# A nanobody against the methyltransferase TrmO

The binder covers a patch of strands and loops on TrmO, the tRNA (N6-threonylcarbamoyladenosine(37)-N6)-methyltransferase of Betaproteobacteria. This surface mixes prolines, tryptophans and leucines with charged residues, mostly arginines.

Target: MNTPDLNDAFTLRPIGRVRTPWRQLQDCPRGVRGLGEPAWLEIDPAFEDALLGIEQASHLHVLYWLHQAPRQTLRRPTPHDGVLRGVFATRSPQRPNPIGMAVAQRLRREGARLLVSGLDCLDGTPLIDIKPYLPQADCVPGATLAWQPAPVPVPAPAP

Starting nanobody: QVQLQESGGGLVQAGGSLRLSCAASGSISSNNIRGWYRQAPGKQRELLASILDDGKTIYADSVKDRFTISRDNAKNTVYLQINSLKPEDTAVYYCNSWDLDEPTPDGVYWGQGTQVTVSS

The predicted pose of the binder on its target:
Amino acid sequence: MNTPDLNDAFTLRPIGRVRTPWRQLQDCPRGVRGLGEPAWLEIDPAFEDALLGIEQASHLHVLYWLHQAPRQTLRRPTPHDGVLRGVFATRSPQRPNPIGMAVAQRLRREGARLLVSGLDCLDGTPLIDIKPYLPQADCVPGATLAWQPAPVPVPAPAP
Amino acid sequence: QVQLQESGGGLVQAGGSLRLSCAASGSISSNNIRGWYRQAPGKQRELLASILDDGKTIYADSVKDRFTISRDNAKNTVYLQINSLKPEDTAVYYCNSWDLDEPTPDGVYWGQGTQVTVSS
């Protein structure tokens, strides 16, 4: 029985690239980043057949490669509170495999291009994969993350 | 060559409303997405709403109950109706257009902005 060696590298093939209006980080909007931001997912023609049926999904998981991020960082202070955390306990782009991850709304298909909203990456970002968002499997409404700011108290509902 | 011009900003009391307009001139592509953004002093520009050429709209959660984007393709103009204004809505409001047939940063055009000031 062959168990993969953790020291072995394996190759990911980009399936295309992301096209956005943003050439530099300073051009990217913030505060609502990832919501409403337009992007094309340009699929390499070699993989276009894999888009069969994609119009049946309203939302997609989009995985992309943050190729400029440092890959040796295992711990860093979280920007919100300055507390040192392991990168796996955060969404820092600085990590052994800098995979970006977003849930995007599919707006339109034009051949091997998908127009989506909800990506905030730079133009030309390598696209790793797309998968449909599965509402019953992927939604976890009761999930918590203890270091997130405490929720603002909800006012009592009117009678 | 595409030029975008915002208008309709100004001073308004909290709770008030404004209708912002963004007229496009020049060789604007018919296959585009138009957006409204704002930037408060010392803060990054943020997306508020976008509208595609076919009328589909996308809103930031923070504004979707108060802001409405629309477009008039015959006038090459997009509008942002902003209601129930709060002092924290004070910012310069910008519109843009992204050419979906040339979907690179070179296909993005910005207006020069219009100031909205909301007094308490």

Numbering runs sequentially along each chain, not by an antibody scheme. Every structure and outcome here is computed, and none comes from an experiment. Each mutant is made from, and compared with, the best design so far, called the working design.

## CDR2 and the loops around it

Binder Ser50 only grazes target Gly36. Is the Ser50Arg mutant predicted to bind more tightly than the working design?

Result: No, less tightly in the prediction. The arginine forms a salt bridge with target Glu37, hydrogen-bonds to the Gly36 backbone and rests against Pro38. Nearby contacts shift, however, and binder Asp54 loses its salt bridge to target Arg108. Fitting in the long side chain may cost more than it returns.

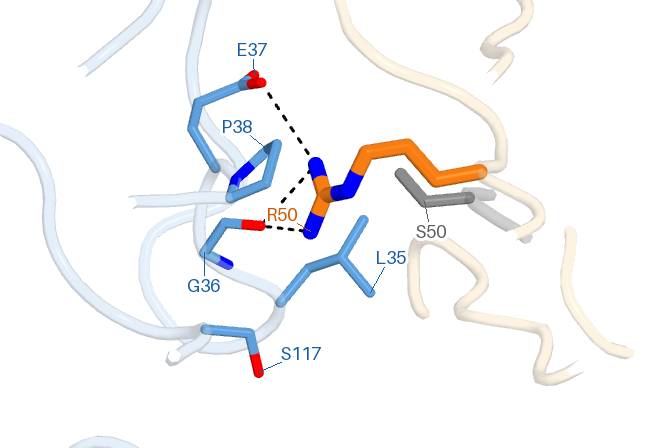
Ser50Arg, with the old side chain gray, the new one orange, and target residues including Gly36, Glu37 and Pro38 blue. These views use one predicted model apiece and draw its polar contacts as dashes; the discussion ignores those that don't recur across predictions.

Binder Leu52 lies against target Leu115, while binder Asp54 and Asp106 form salt bridges with target Arg108 and Arg23, respectively. How would Leu52Gln, Asp54Glu and Asp106Gln change engagement with the target?

Result: They greatly weaken predicted engagement, and no reliable pose emerges. Losing a nonpolar contact and a charge pair could explain this, but the changes cannot be judged separately.

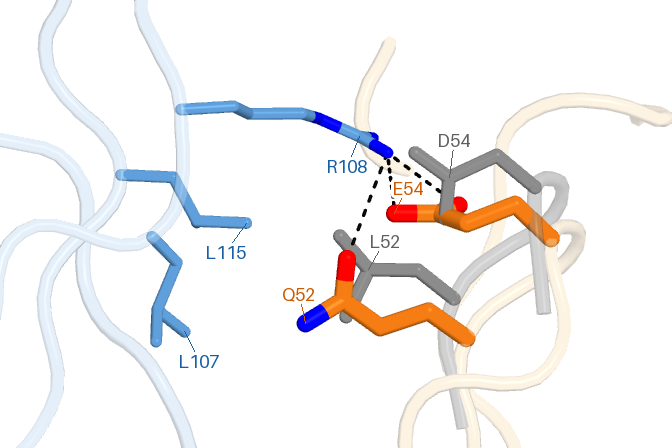
Leu52Gln and Asp54Glu beside target Leu107, Arg108 and Leu115.

Next to binder Leu52, Asp53 pairs with target Arg108, and binder Trp98 spreads over target Arg19, Thr20, Pro21, Pro38 and Ala39. True or false: with Leu52Asp, Asp53Ile and Trp98Phe, predicted binding falls below that of the working design.

Result: True, it is predicted to bind far less well, and cannot be placed with confidence. Charge at a nonpolar contact, a lost salt bridge and a smaller ring are all plausible causes.

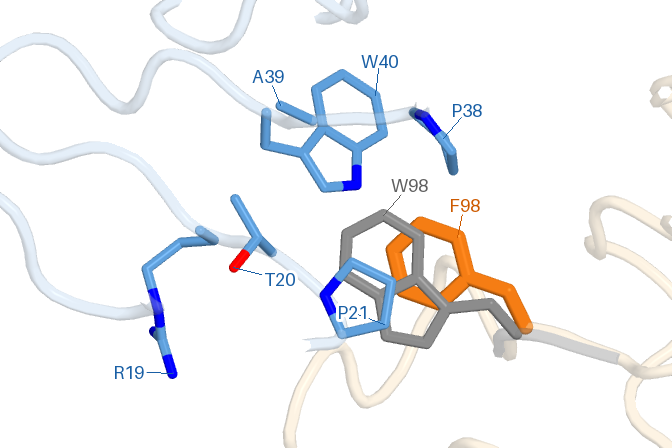
Trp98Phe, laid onto the earlier design's pose, near target Arg19 to Pro21 and Pro38 to Trp40.

Binder Asn31 hydrogen-bonds to target Arg108, binder Ile58 touches target Gly36 and Leu107, and binder Pro105 nestles among target Pro21, Trp22, Arg23 and Asp123. Do Asn31Ser, Ile58Arg and Pro105Asp tighten predicted binding?

Result: No, modelled binding is looser. Binder Arg58 gains a hydrogen bond to target Ser117, and binder Asp105 a salt bridge to target Arg23. But the serine drops the bond to target Arg108, and packing on target Trp22 and Leu115 thins. The new polar links apparently do not repay these losses.

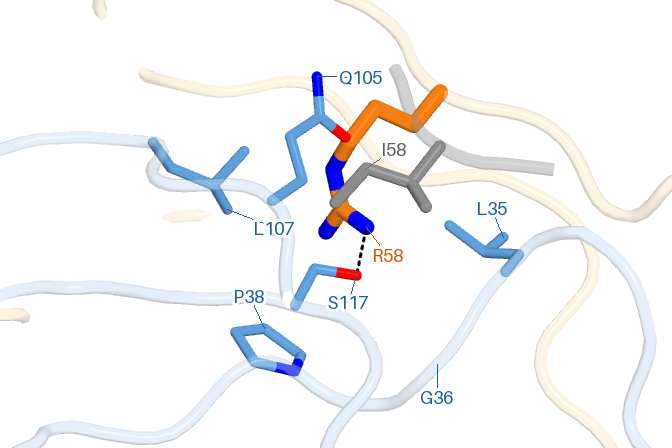
Ile58Arg among target residues including Leu35, Leu107 and Ser117.

## The surface around target Pro38 and Trp40

Binder Leu100, in CDR3, touches target Leu115 and makes a backbone hydrogen bond to target Trp40. How would Leu100Arg change engagement?

Result: It leaves predicted engagement about the same. The arginine forms a salt bridge with target Glu110, and the backbone bond moves to target Arg113. Repulsion from nearby target Arg108 and Arg113 may cancel the gain. The change is not kept.

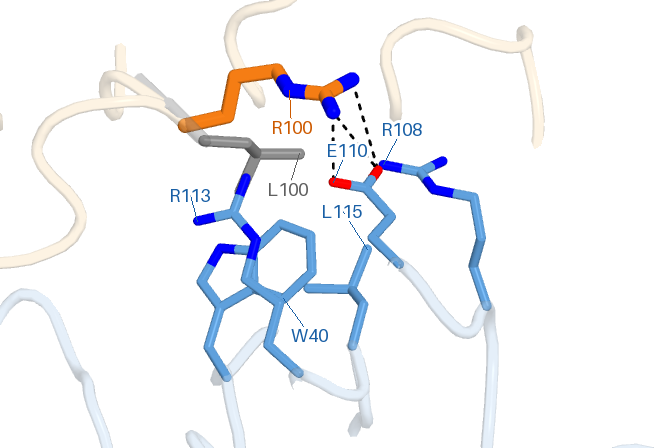
Leu100Arg with target Trp40, Arg108, Glu110, Arg113 and Leu115.

Binder Ser50 skims target Gly36, while binder Asp53 and Asp106 pair with target Arg108 and Arg23. True or false: with Ser50Asp, Asp53Ser and Asp106Gly, the binder is expected to bind less well.

Result: True, predicted binding is far poorer, with no dependable pose. Two target arginines each lose an acidic partner, which probably contributes, though no change is isolated.

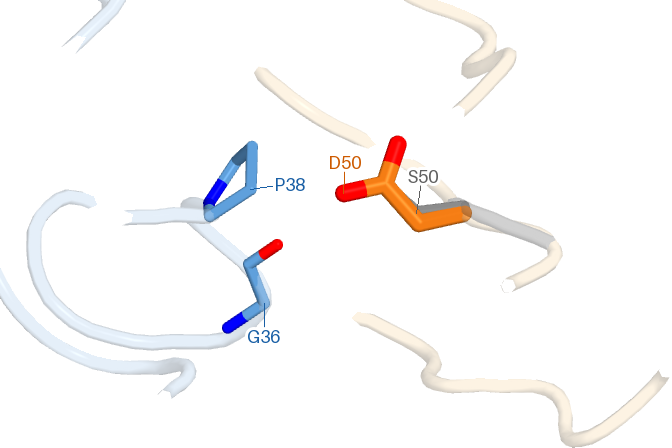
Ser50Asp, laid onto the earlier design's pose, beside target Gly36 and Pro38.

Binder Ile33, in CDR1, rests on target Pro38. Is the Ile33Gly mutant predicted to bind more tightly?

Result: No, far less tightly in the model, which finds no convincing pose. Glycine removes the side chain that covers the proline ring and may also make the binder's loop too flexible.

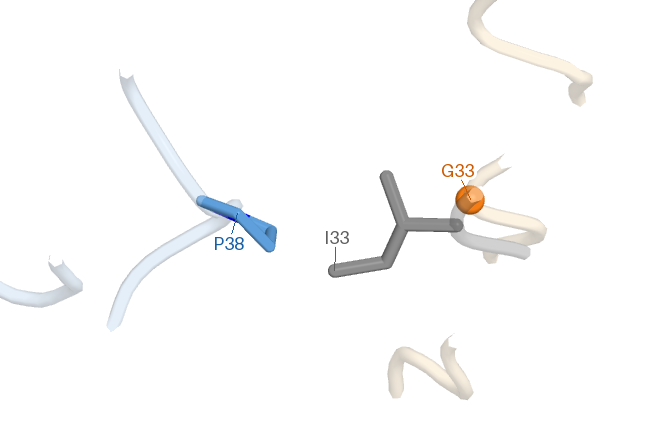
Ile33Gly next to target Pro38.

Binder Leu100 still meets target Leu115 and bonds through the backbone to target Trp40. How would Leu100Met change engagement?

Result: It strengthens predicted engagement. Methionine lies against target Trp40 and makes a backbone hydrogen bond to target Arg113, while binder Trp98 also reaches target Trp40. The arginine mutant shares those last two contacts without improving, so the advantage probably comes from a flexible, uncharged chain that fits against the ring. Leu100Met joins the working design.

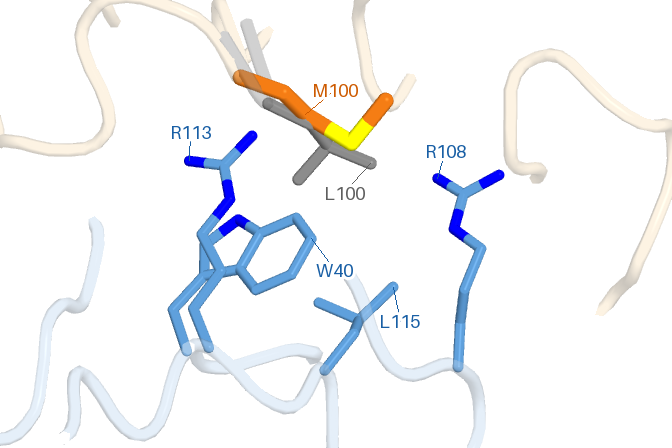
Leu100Met with target Trp40, Arg108, Arg113 and Leu115.

## The salt bridges and their surroundings

Binder Ser50 now touches target Pro38, binder Asp53 pairs with target Arg108, and binder Tyr59 has no lasting contact. True or false: with Ser50Gly, Asp53Asn and Tyr59Gly, predicted binding falls below that of the working design.

Result: False, it is predicted to bind about as well. Binder Gly50 loses contact, binder Asn53 only brushes target Arg108, and binder Gly59 skims target Leu35 and Gly36. Binder Trp98 gains contact with target Pro38, and binder Asp54 may suffice as the arginine's partner. The changes are not kept.

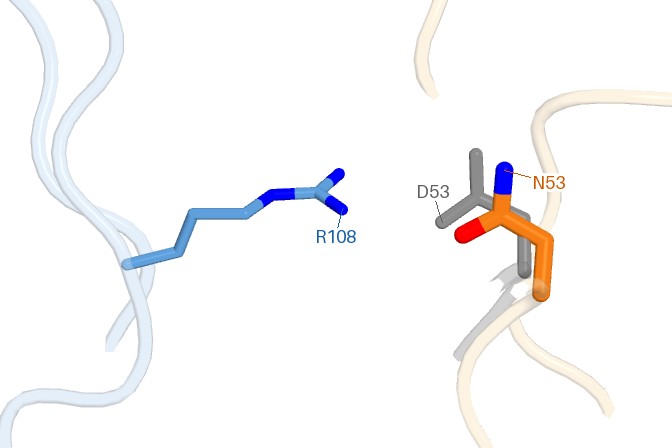
Asp53Asn beside target Arg108.

Binder Lys56 lies along target Leu107. Does Lys56Tyr tighten predicted binding?

Result: No, modelled binding is about as tight as before. Tyrosine keeps the leucine contact and adds a hydrogen bond to target Gln105, which may merely replace bonds to water. The working design stays as it is.

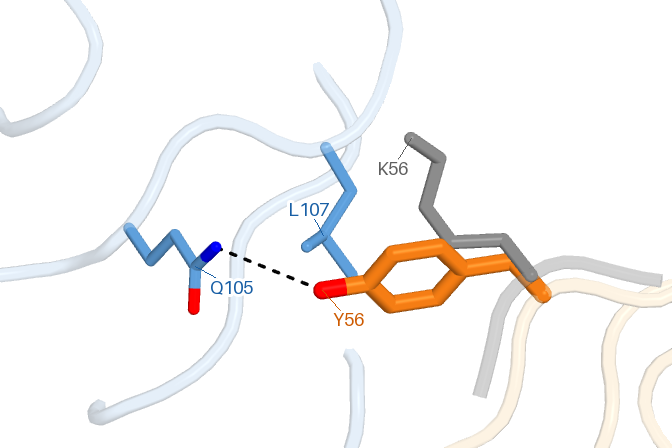
Lys56Tyr with target Gln105 and Leu107.

Binder Asp106 forms a salt bridge with target Arg23. How would Asp106Phe change engagement?

Result: It sharply weakens predicted engagement. Phenylalanine finds no stable partner, binder Trp98 slips off target Arg19 and Ala39, and binder Gln44 loses its packing against target Arg30. The charge pair likely helps hold CDR3 in place.

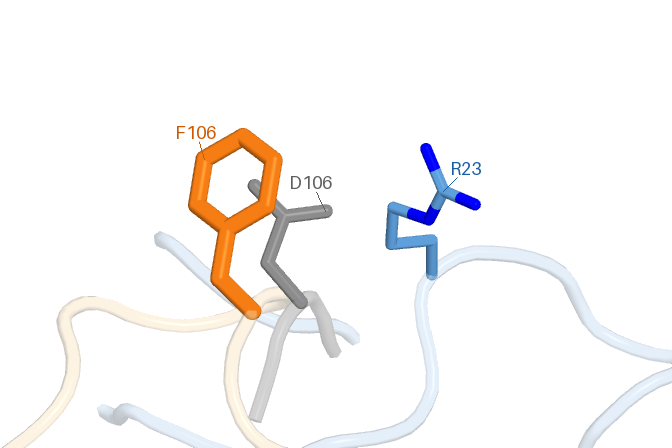
Asp106Phe beside target Arg23.

Binder Ser50 sits against target Pro38. True or false: with Ser50Arg added to the Met100 design, the binder is expected to bind less well.

Result: True, predicted binding again declines. The salt bridge to target Glu37 forms, but binder Ile33 leaves target Leu115 and binder Ile58 leaves target Leu107. In both backgrounds, the bulky arginine seems to disturb its neighbours.

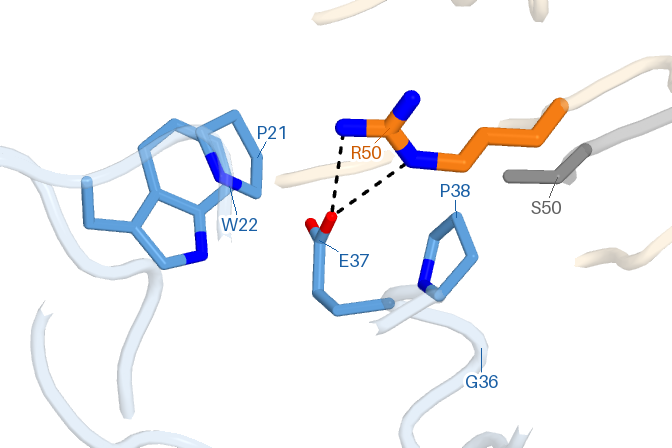
Ser50Arg with target Pro21, Trp22, Gly36, Glu37 and Pro38.

## The target's leucines and the loops facing them

Binder Tyr59 makes no persistent contact with the target. Is the Tyr59Gln mutant predicted to bind more tightly?

Result: No, about equally tightly in the model. Glutamine only grazes target Leu35, suggesting that this position adds little to the interface. The change is not kept.

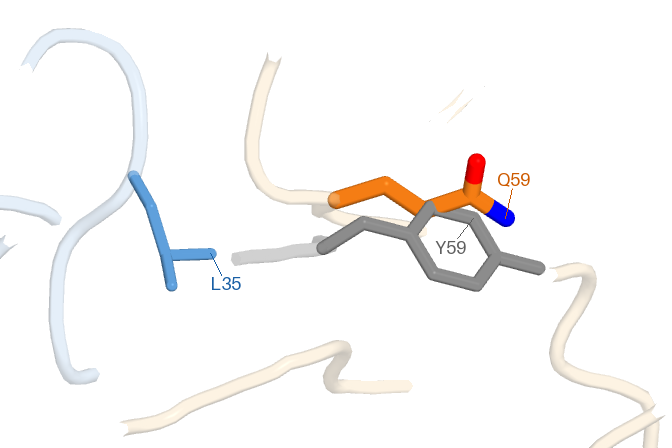
Tyr59Gln near target Leu35.

Binder Asn31 now brushes target Arg113, binder Asp54 pairs with target Arg108, and binder Lys56 touches target Leu107. How would Asn31Thr, Asp54Lys and Lys56Leu change engagement?

Result: They weaken predicted engagement. Binder Leu56 keeps its contact, but Thr31 has none, and the new lysine hardly reaches target Arg108. Binder Pro103 also leaves target Trp40. Charge reversal beside an arginine is the likeliest cause, though it is not tested alone.

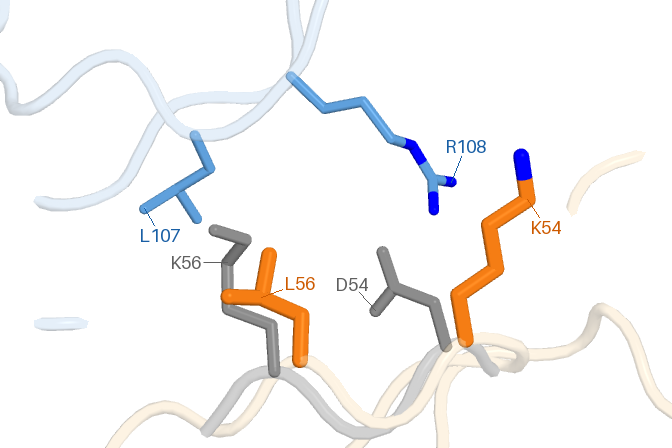
Lys56Leu and Asp54Lys beside target Leu107 and Arg108.

Binder Asp53 pairs with target Arg108, binder Ile58 meets target Gly36 and Leu107, and binder Trp98 covers target Arg19 to Pro21, Ala39 and Trp40. True or false: with Asp53Tyr, Ile58Asn and Trp98Gln, predicted binding falls below that of the working design.

Result: True, it is predicted to bind much less well, and its placement is uncertain. Two large nonpolar side chains become polar, which plausibly removes much of the packing, and a salt bridge goes too.

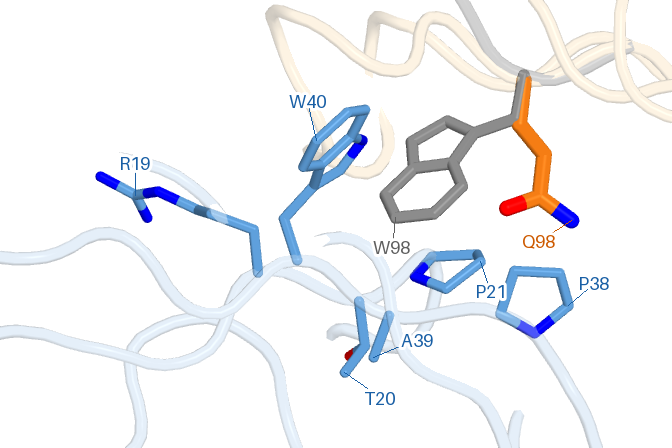
Trp98Gln, laid onto the earlier design's pose, near target Arg19 to Pro21 and Pro38 to Trp40.

Binder Ile33 touches target Pro38 and Leu115, binder Leu52 shares that leucine, and binder Asp53 pairs with target Arg108. Do Ile33Gln, Leu52Glu and Asp53Asn tighten predicted binding?

Result: No, modelled binding is far looser. Binder Gln33 just reaches target Glu37, and the other two new residues hold no contact. Packing on target Leu107 and Ala39 is lost as well. Since Asp53Asn is tolerated in an earlier mutant, the polar replacements at 33 and 52 are the stronger suspects.

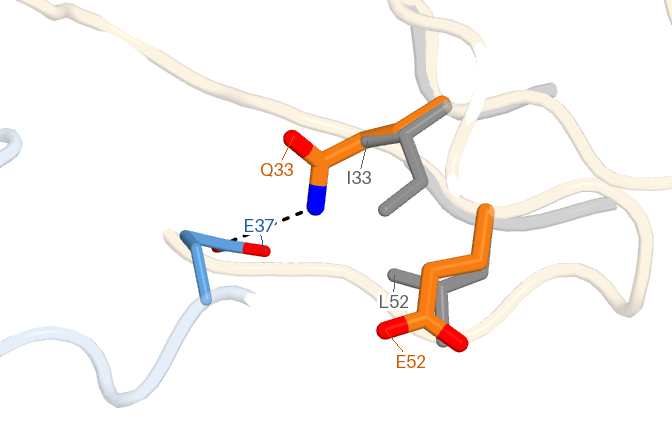
Ile33Gln and Leu52Glu near target Glu37, with the old binder laid onto the new pose.

Binder Ile33 rests on target Pro38 and Leu115, binder Lys56 lies along target Leu107, and binder Asp99 has no regular partner. How would Ile33Leu, Lys56Tyr and Asp99Asn change engagement?

Result: They strengthen predicted engagement. Binder Leu33 stays on target Pro38, while the tyrosine spans target Pro38, Leu107 and Ser117, hydrogen-bonding to the serine. Binder Asn31 gains hydrogen bonds to target Arg108 and Glu110, and binder Gln44 one to the backbone of target Cys28, although binder Ile58 and Trp98 lose some packing.

Lys56Tyr alone is neutral, so the gain seems to need at least one of its companions, perhaps to reseat the ring. Binder Asn99 still lacks a steady partner, so contacts do not explain its role. All three changes are kept.

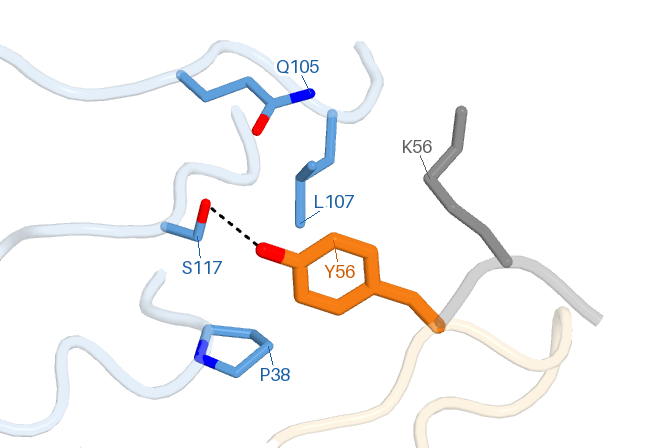
Lys56Tyr with target Pro38, Gln105, Leu107 and Ser117.

## The whole interface

The best design carries Ile33Leu, Lys56Tyr, Asp99Asn and Leu100Met. It is predicted to bind far better than the starting nanobody, with moderate confidence in the modelled interface.

Final nanobody: QVQLQESGGGLVQAGGSLRLSCAASGSISSNNLRGWYRQAPGKQRELLASILDDGYTIYADSVKDRFTISRDNAKNTVYLQINSLKPEDTAVYYCNSWNMDEPTPDGVYWGQGTQVTVSS

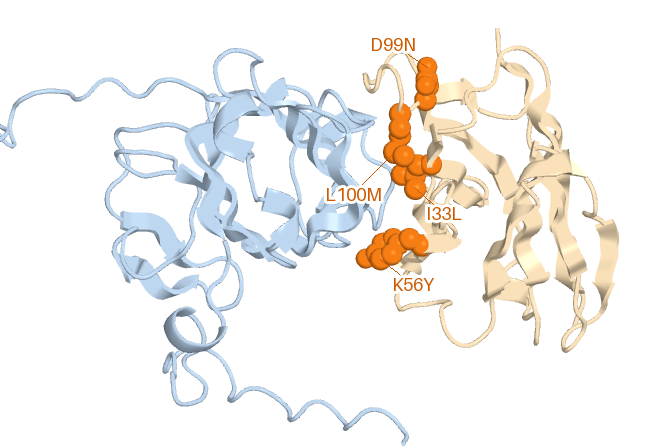
The final complex, with the target pale blue, the binder pale orange and the side chains that differ from the start as orange spheres.

The predictions favor nonpolar side chains over the target's prolines, leucines and Trp40. Binder position 33 suits isoleucine or leucine against target Pro38, and position 100 does best with methionine against target Trp40. Binder Leu52 on target Leu115, binder Trp98 on target Arg19 to Pro21, and binder Ile58 also appear worth keeping, though that evidence comes from combined changes. Tyrosine at binder position 56 accompanies a gain only in combination.

They also favor acids facing the target's arginines, most clearly binder Asp106 at target Arg23 and probably binder Asp54 at target Arg108. Binder Asp53 and Tyr59 appear more forgiving. The framework contacts with target Trp22 and Arg30 persist but are untested.

The changes to avoid, on these predictions, are arginine at binder position 50, glycine at 33, polar replacements for the nonpolar contacts at 33, 52, 58 and 98, and loss of the acid at 106. A new salt bridge is not enough when it displaces existing contacts or sits among like charges.